Client: The target is BTB/POZ domain-containing protein 6-like from Sitodiplosis mosellana: MQSKSDTTNTSPGIELISISMVNTSNGLVRTYDNCVVSSSIENLYLDARTADVNFVFGSSGDDGEHVPAHKNLLSITSDVFRAMFYGEWKVSGDIHMNTGHKEFLQTAPAFKEFLQYFYLKSVTLTAGNVAEVMGLGHRYNVANCFKACLEFISDSLTIDNVCIGYALAILYEQTELKMRCERMIILNTSA

The starting design is a 63-residue minibinder: MILNFEDYKDLDELMADFKPEFLELAEKSGDPNNKEKIEKAYKNLYKFMAKPYERYLKLKKKQ

This is the structural model for those sequences.
Amino acid sequence: MQSKSDTTNTSPGIELISISMVNTSNGLVRTYDNCVVSSSIENLYLDARTADVNFVFGSSGDDGEHVPAHKNLLSITSDVFRAMFYGEWKVSGDIHMNTGHKEFLQTAPAFKEFLQYFYLKSVTLTAGNVAEVMGLGHRYNVANCFKACLEFISDSLTIDNVCIGYALAILYEQTELKMRCERMIILNTSA
Amino acid sequence: MILNFEDYKDLDELMADFKPEFLELAEKSGDPNNKEKIEKAYKNLYKFMAKPYERYLKLKKKQ
């Protein structure tokens, strides 16, 4: 078993398909793995050719930015998307963002970053995008993404950004972050 | 608390959802210097919120 993995040292890192064999009462059973599947899912990110839904950002009608996506992938991670696309009152056609919006206005760049969580299993947070991505995580009930944003904000609090962290803690009822922000505002005089 | 820009006539009404928390913090502080810092934090938040609210108004006006 180990001898096969040792040859990957020669570089372009191609992982070979592994095979397992099991004898059963119904005869020989073999399982062949497709080790490429995770890379293939990443290739679907923003791929308009295969997409079955578009999110439209910007001015009403003609020139909105379209963000293509895949209903099934979004629905696996988000109960809100699952209800939206496959529920009794499912939505058809393009999804127009920024109508009936309850949190911060959401932008296409922030939404593209949020979508990475569904395709690449990761999200890249910055001071510039975290508030919008947090709102998207809350709106679409993606708890782990929301928690990642909360952690990012908590770990990056400064005197310059504490007011923003405090507002987000108030808005999303995050008691621990709220208390940390309050302490930072007050205690910066004791240092 | 749920924030929907459609529920507010202007930015001051929107900011009224945050102002009580800043006032309560200032009251608990008891130190005039902390009071000034808290007021600065509120003013900074006001400026930060003005941007997305102005963008909302522009989008609403185009419709």
């Amino acid at each position: 078993m180990q001898s096969k993995s040792d040859t990957t040292n020669t570089s372009p890192g191609i992982e070979l398909i592994s095979i397992s064999m099991v004898n059963t009462s119904n005869g020989l059973v073999r399982t062949y793995d497709n080790c490429v599947v995770s890379s293939s899912i990443e290739n679907l990110y923003l791929d308009a050719r295969t997409a079955d839904v578009n999110f439209v950002f910007g001015s009403s009608g003609d020139d909105g930015e379209h963000v293509p996506a895949h209903k099934n992938l979004l629905s696996i991670t988000s109960d809100v998307f699952r209800a939206m696309f496959y529920g009794e009152w499912k939505v058809s056609g393009d999804i127009h963002m920024n109508t009936g919006h309850k949190e911060f206005l959401q932008t296409a760049p922030a939404f593209k970053e949020f979508l990475q969580y569904f395709y690449l299993k990761s999200v890249t947070l910055t001071a510039g995008n975290v508030a919008e991505v947090m709102g998207l995580g809350h709106r679409y009930n993606v708890a782990n993404c929301f928690k990642a944003c909360l952690e990012f904000i908590s770990d990056s609090l400064t005197i310059d950004n504490v007011c923003i962290g405090y507002a987000l803690a108030i808005l999303y009822e995050q008691t621990e972050l709220k208390m940390r922000c309050e302490r930072m505002i007050i205690l910066n005089t004791s240092a | 608390m749920i924030l929907n820009f459609e529920d507010y006539k202007d930015l001051d009404e929107l900011m009224a959802d945050f102002k009580p928390e800043f006032l309560e913090l200032a009251e608990k502080s008891g130190d005039p210097n902390n009071k000034e810092k808290i007021e600065k934090a509120y003013k900074n938040l006001y400026k930060f919120m003005a941007k997305p609210y102005e963008r909302y108004l522009k989008l609403k006006k185009k419709q």

Where do they meet?

Consultant: The binder's two helices lie against a largely hydrophobic, helical target surface running from C163 to I186. Its N-terminal loop reaches target K102 and L171, and its second helix also meets target F104. Every structure here, and every gain, loss or neutral effect, is a computational estimate rather than a measurement.

Client: What does the first trial, F22M+F48W, do?

Consultant: It is expected to hurt. Binder F22, in helix 1, rests against target Y166, while F48, in helix 2, meets F104 and I164. Methionine gives up a ring and tryptophan adds bulk, but the variant cannot be placed reliably, so neither explanation is established.

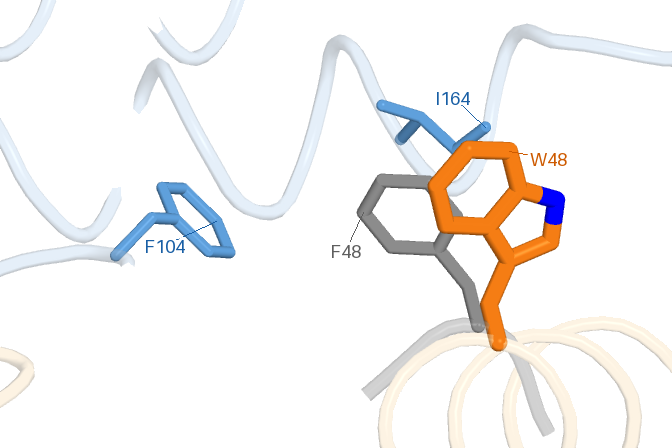
F48W is overlaid on the earlier pose beside target F104 and I164, with the old side chain gray, the new one orange and target residues blue. Only one of the repeated predictions is pictured each time, with dashes for its possible hydrogen bonds; the text follows the consensus of the predictions, so the two can differ.

Client: And L3D+F22E?

Consultant: Predicted affinity is much lower. Binder L3, in the N-terminal loop, covers target L171, and F22 covers Y166. No dependable pose emerges, plausibly because acids are costly to bury against such surfaces.

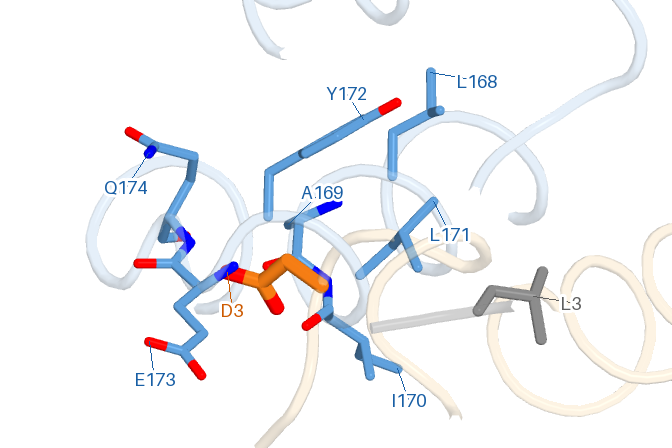
L3D is overlaid on the earlier pose near target I170, L171 and Y172.

Client: What about E21Y+P52Q?

Consultant: The predicted effect is positive, and this becomes the working design. In helix 1, binder E21 has a salt bridge to target K178 and a backbone hydrogen bond with Y166, but sits near the like-charged E182. Tyrosine gives up those bonds here, keeps the I170 contact and lies against K178. Relief from repulsion may contribute. P52Q loses a faint touch on target F104, though replacing proline could steady helix 2.

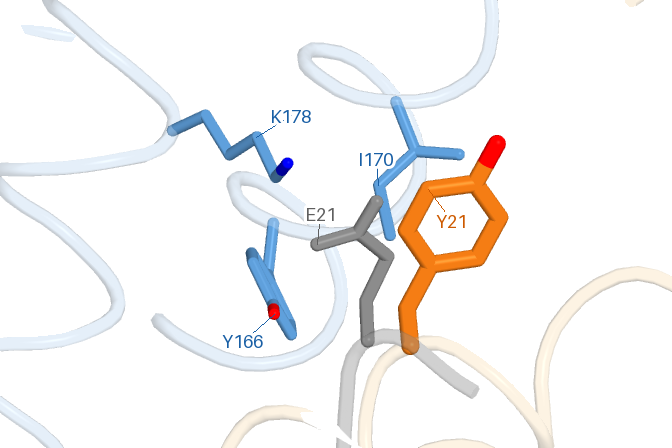
E21Y is shown with target Y166, I170 and K178.

Client: How does L25G+F48Q fare?

Consultant: It is expected to hurt badly, and its placement is uncertain. Binder L25, in helix 1, leans on target E182 and I186. Glycine removes that side chain and may loosen the helix, while glutamine makes F48's contact site near target I164 polar.

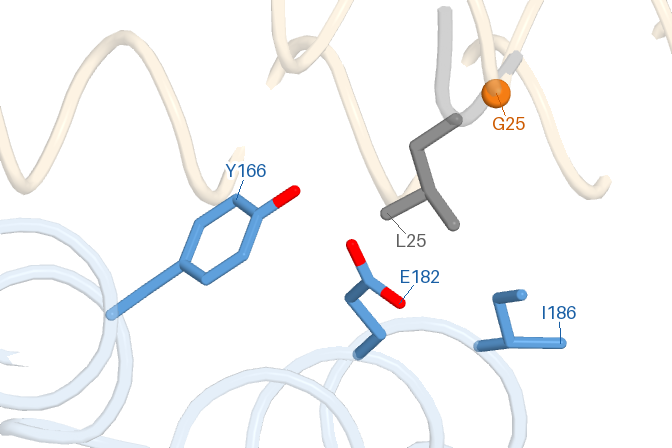
L25G is overlaid on the earlier pose with target Y166, E182 and I186.

Client: And F5L+L25V+K37L+F48M?

Consultant: Predicted affinity is lower. Binder loop residue 5 leaves target L105 and only grazes K102. Residue 25 trades E182 and I186 for Y166 and I185. In helix 2, K37L forfeits a hydrogen bond to the I186 backbone and just brushes I159, while M48 retains I164. Loosening the hold on L105 and I186 could explain the loss.

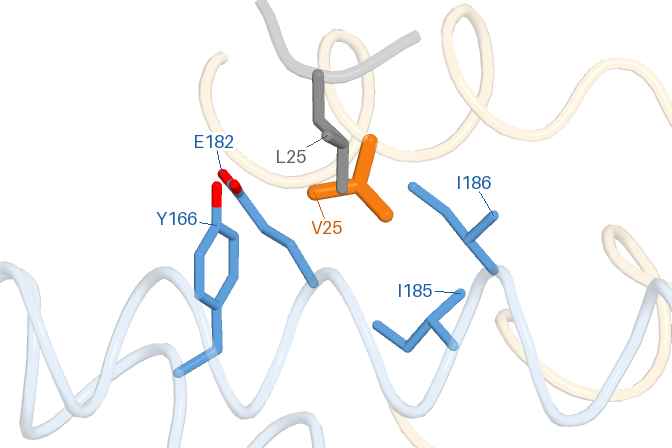
L25V is shown with target Y166, E182, I185 and I186.

Client: What happens with L3H+F18I?

Consultant: The predicted effect is strongly negative, with no trustworthy pose. Histidine is a more polar partner for target L171. Binder F18, in helix 1, sits over target A167, and a shorter, branched isoleucine may fill that space poorly.

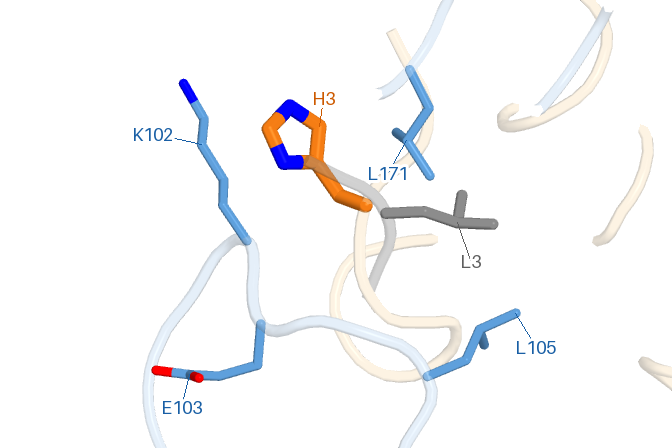
L3H is overlaid on the earlier pose with target K102, E103, L105 and L171.

Client: And N4D+K37Q?

Consultant: This pair is expected to help and joins the working design. Binder loop residue 4 keeps target K102 and adds H101, where a negative charge may suit the nearby lysine. Q37 loses the hydrogen bond and packing with target I186, only skimming I185 and N188. The loop looks the likelier source of the gain, but neither substitution is isolated.

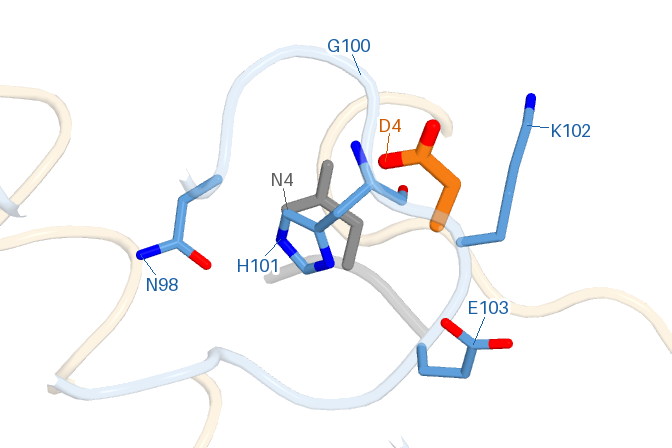
N4D is shown beside target G100, H101 and K102.

Client: What about N34G+Q37F?

Consultant: Predicted affinity is far lower, and the binding geometry is unresolved. Glycine removes the side chain that binder N34, in helix 2, sets against target I186. Phenylalanine puts a large ring where Q37 lightly meets I185 and N188. Either could disturb this end of the interface.

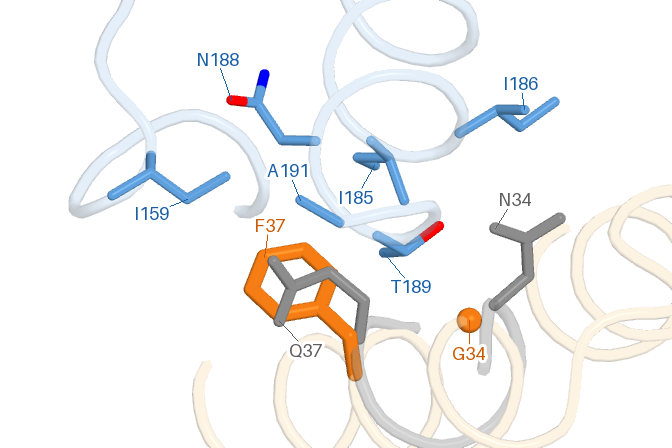
Q37F and N34G are shown with target I159, I185, I186, N188 and T189.

Client: And F48V+M49Y?

Consultant: Predicted affinity is higher, so both are carried forward. These helix 2 neighbours keep their partners: V48 meets target F104 and I164, and Y49 meets F104. Elsewhere, binder F18 gains L171, R55 reaches L105, and Q52 hydrogen-bonds to the L105 backbone. A smaller residue beside an aromatic one may let the helix seat better.

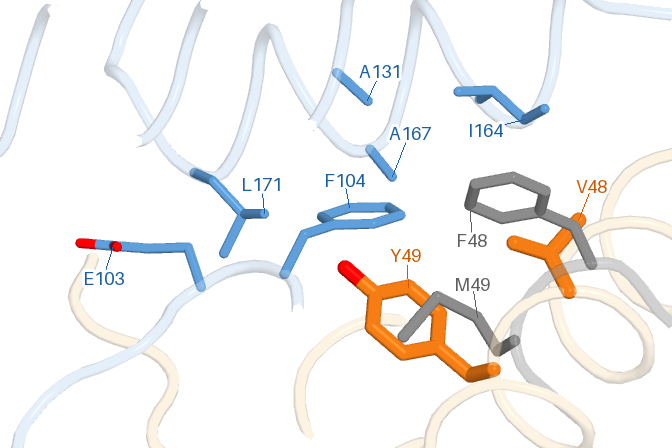
F48V and M49Y are shown with target residues including F104 and I164.

Client: What does E6D+K62A do?

Consultant: The predicted effect is neutral, and the working design stays. Binder loop residue 6 swaps glancing contacts with target T99 and G100 for one with H101. Near the end of helix 2, alanine retains only a trace of K62's contact with target S59. Both positions seem peripheral.

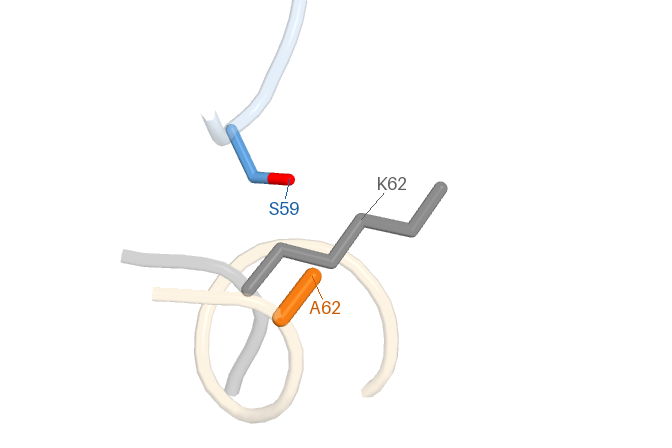
K62A is shown with target S59.

Client: And I38F+Y49D?

Consultant: It is expected to hurt greatly, leaving no reliable pose. Aspartate replaces binder Y49's ring with a charge beside hydrophobic target F104. Binder I38, in helix 2, scarcely reaches target I185, so a larger residue there might instead disrupt the binder's own packing.

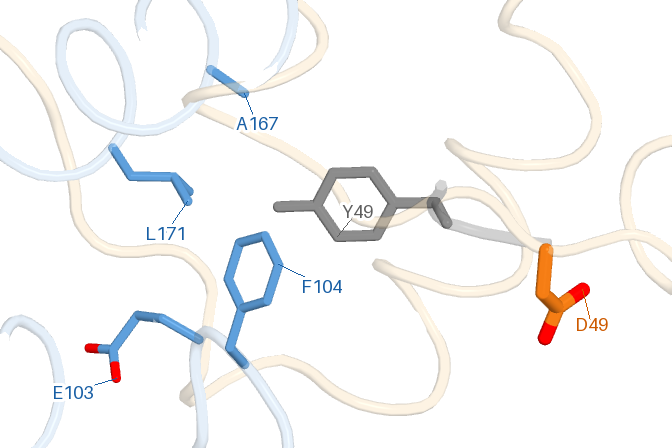
Y49D is overlaid on the earlier pose with target E103, F104, A167 and L171.

Client: How about S29A+Q37F?

Consultant: The predicted effect is again strongly negative. Binder F37 does engage target I159, I185 and T189, but residue 29, in helix 1, loses I186. So does N34, while F18 loses L171 and Y21 loses a backbone hydrogen bond with Y166 that the working design has. The ring may gain local contact at the expense of the wider fit.

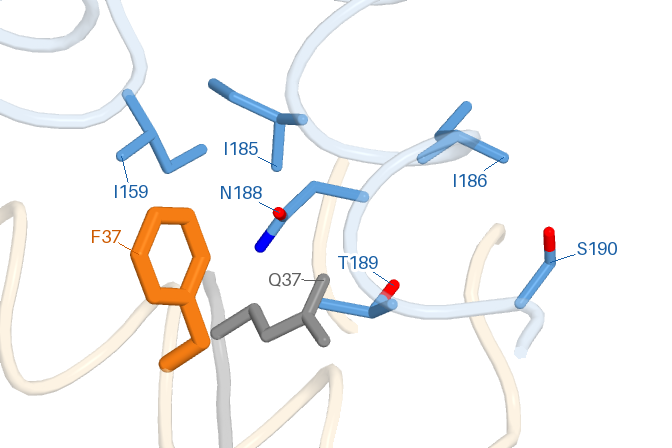
Q37F is shown with target I159, I185, I186 and T189.

Client: And F18M+L25V?

Consultant: Predicted affinity is much lower, and the binder shifts. Its residue 18 moves from target A167, I170 and L171 to C163, which F22 now also touches. Residue 25 moves from E182, I185 and I186 to I164, A167 and L168. Binder M1 and L3 lose L171, and D4 loses H101. The original side chains probably help hold helix 1 in register.

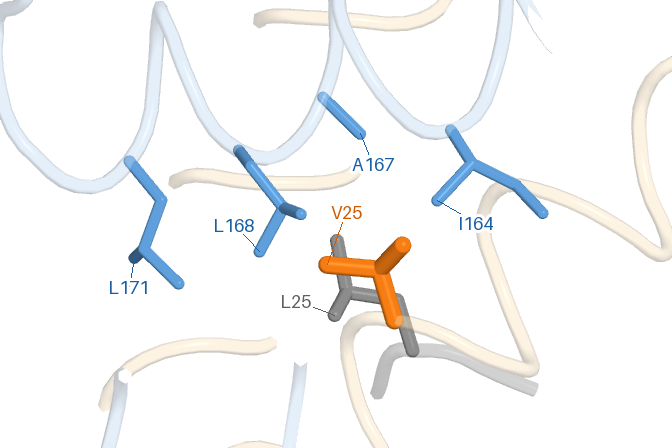
L25V is shown with target I164, A167, L168 and L171, with the old binder overlaid on the new pose.

Client: What about L3I+Y21D?

Consultant: It is expected to hurt substantially. Binder I3 preserves both the L171 contact and a backbone hydrogen bond with target E103. D21 forms a salt bridge to K178 and keeps I170 and the Y166 hydrogen bond, but loses the ring's packing against Y166. Binder D4 also loses H101, and F5 and Q52 lose L105. The salt bridge apparently cannot compensate.

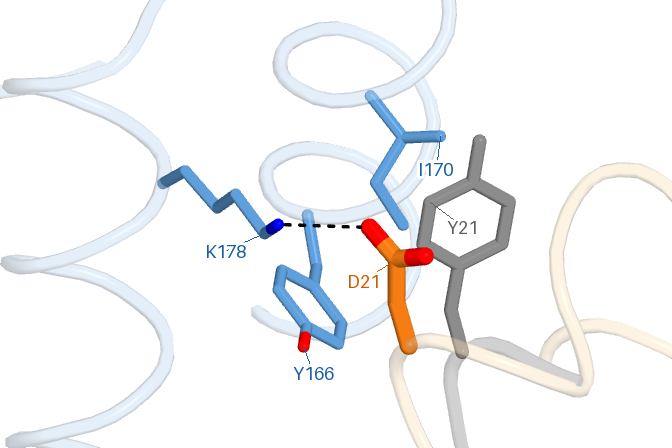
Y21D is shown with target Y166, I170 and K178.

Client: And A41V+K43Q+K47A+K62A?

Consultant: The predicted effect is positive, and all four helix 2 substitutions are kept. Binder V41 retains target I185 and adds V162 and C163, plausibly filling hydrophobic space that alanine leaves open. Positions 43 and 47 have no lasting target contact before or after, and 62 loses S59. Valine is the most direct explanation, though removing three positive charges could also matter.

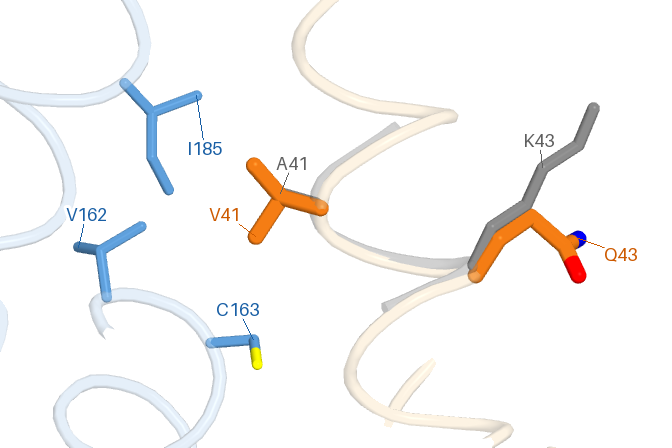
A41V and K43Q are shown with target V162, C163 and I185.

Client: Which design is best overall?

Consultant: That last one, with a confidently modelled interface and much higher predicted affinity than the start. It carries N4D+E21Y+K37Q+A41V+K43Q+K47A+F48V+M49Y+P52Q+K62A.

Its sequence is: MILDFEDYKDLDELMADFKPYFLELAEKSGDPNNKEQIEKVYQNLYAVYAKQYERYLKLKKAQ

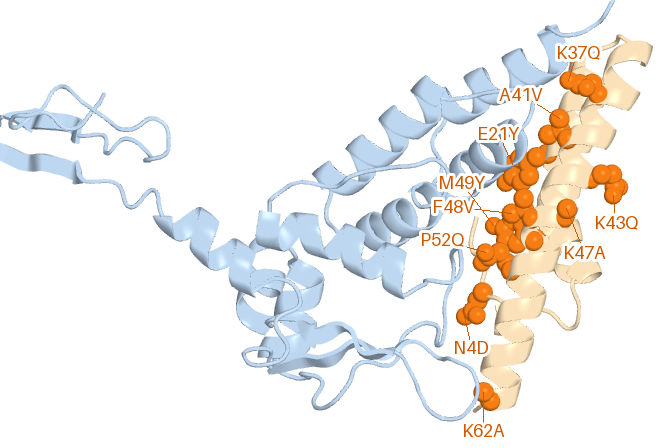
The final complex shows the target in pale blue, the binder in pale orange and side chains that differ from the start as orange spheres.

Client: So what does this target want from a binder?

Consultant: The predictions favor broad hydrophobic coverage with well-matched side chain sizes. On binder helix 1, that means aromatic F18, Y21 and F22 over target Y166, A167, I170 and L171, and L25 against I185 and I186. On helix 2, they favor compact valines at 41, facing target V162, C163 and I185, and at 48, facing F104 and I164. Y49 adds a ring against F104, and polar Q52 bonds to the L105 backbone. In the binder's loop, L3 covers target L171, F5 covers L105 and D4 sits by H101.

They disfavor acids at binder positions 3, 21, 22 and 49, glycine at 25 or 34, smaller replacements for F18 or L25, and phenylalanine at 37. Because substitutions always come in groups, each single-position preference remains an inference.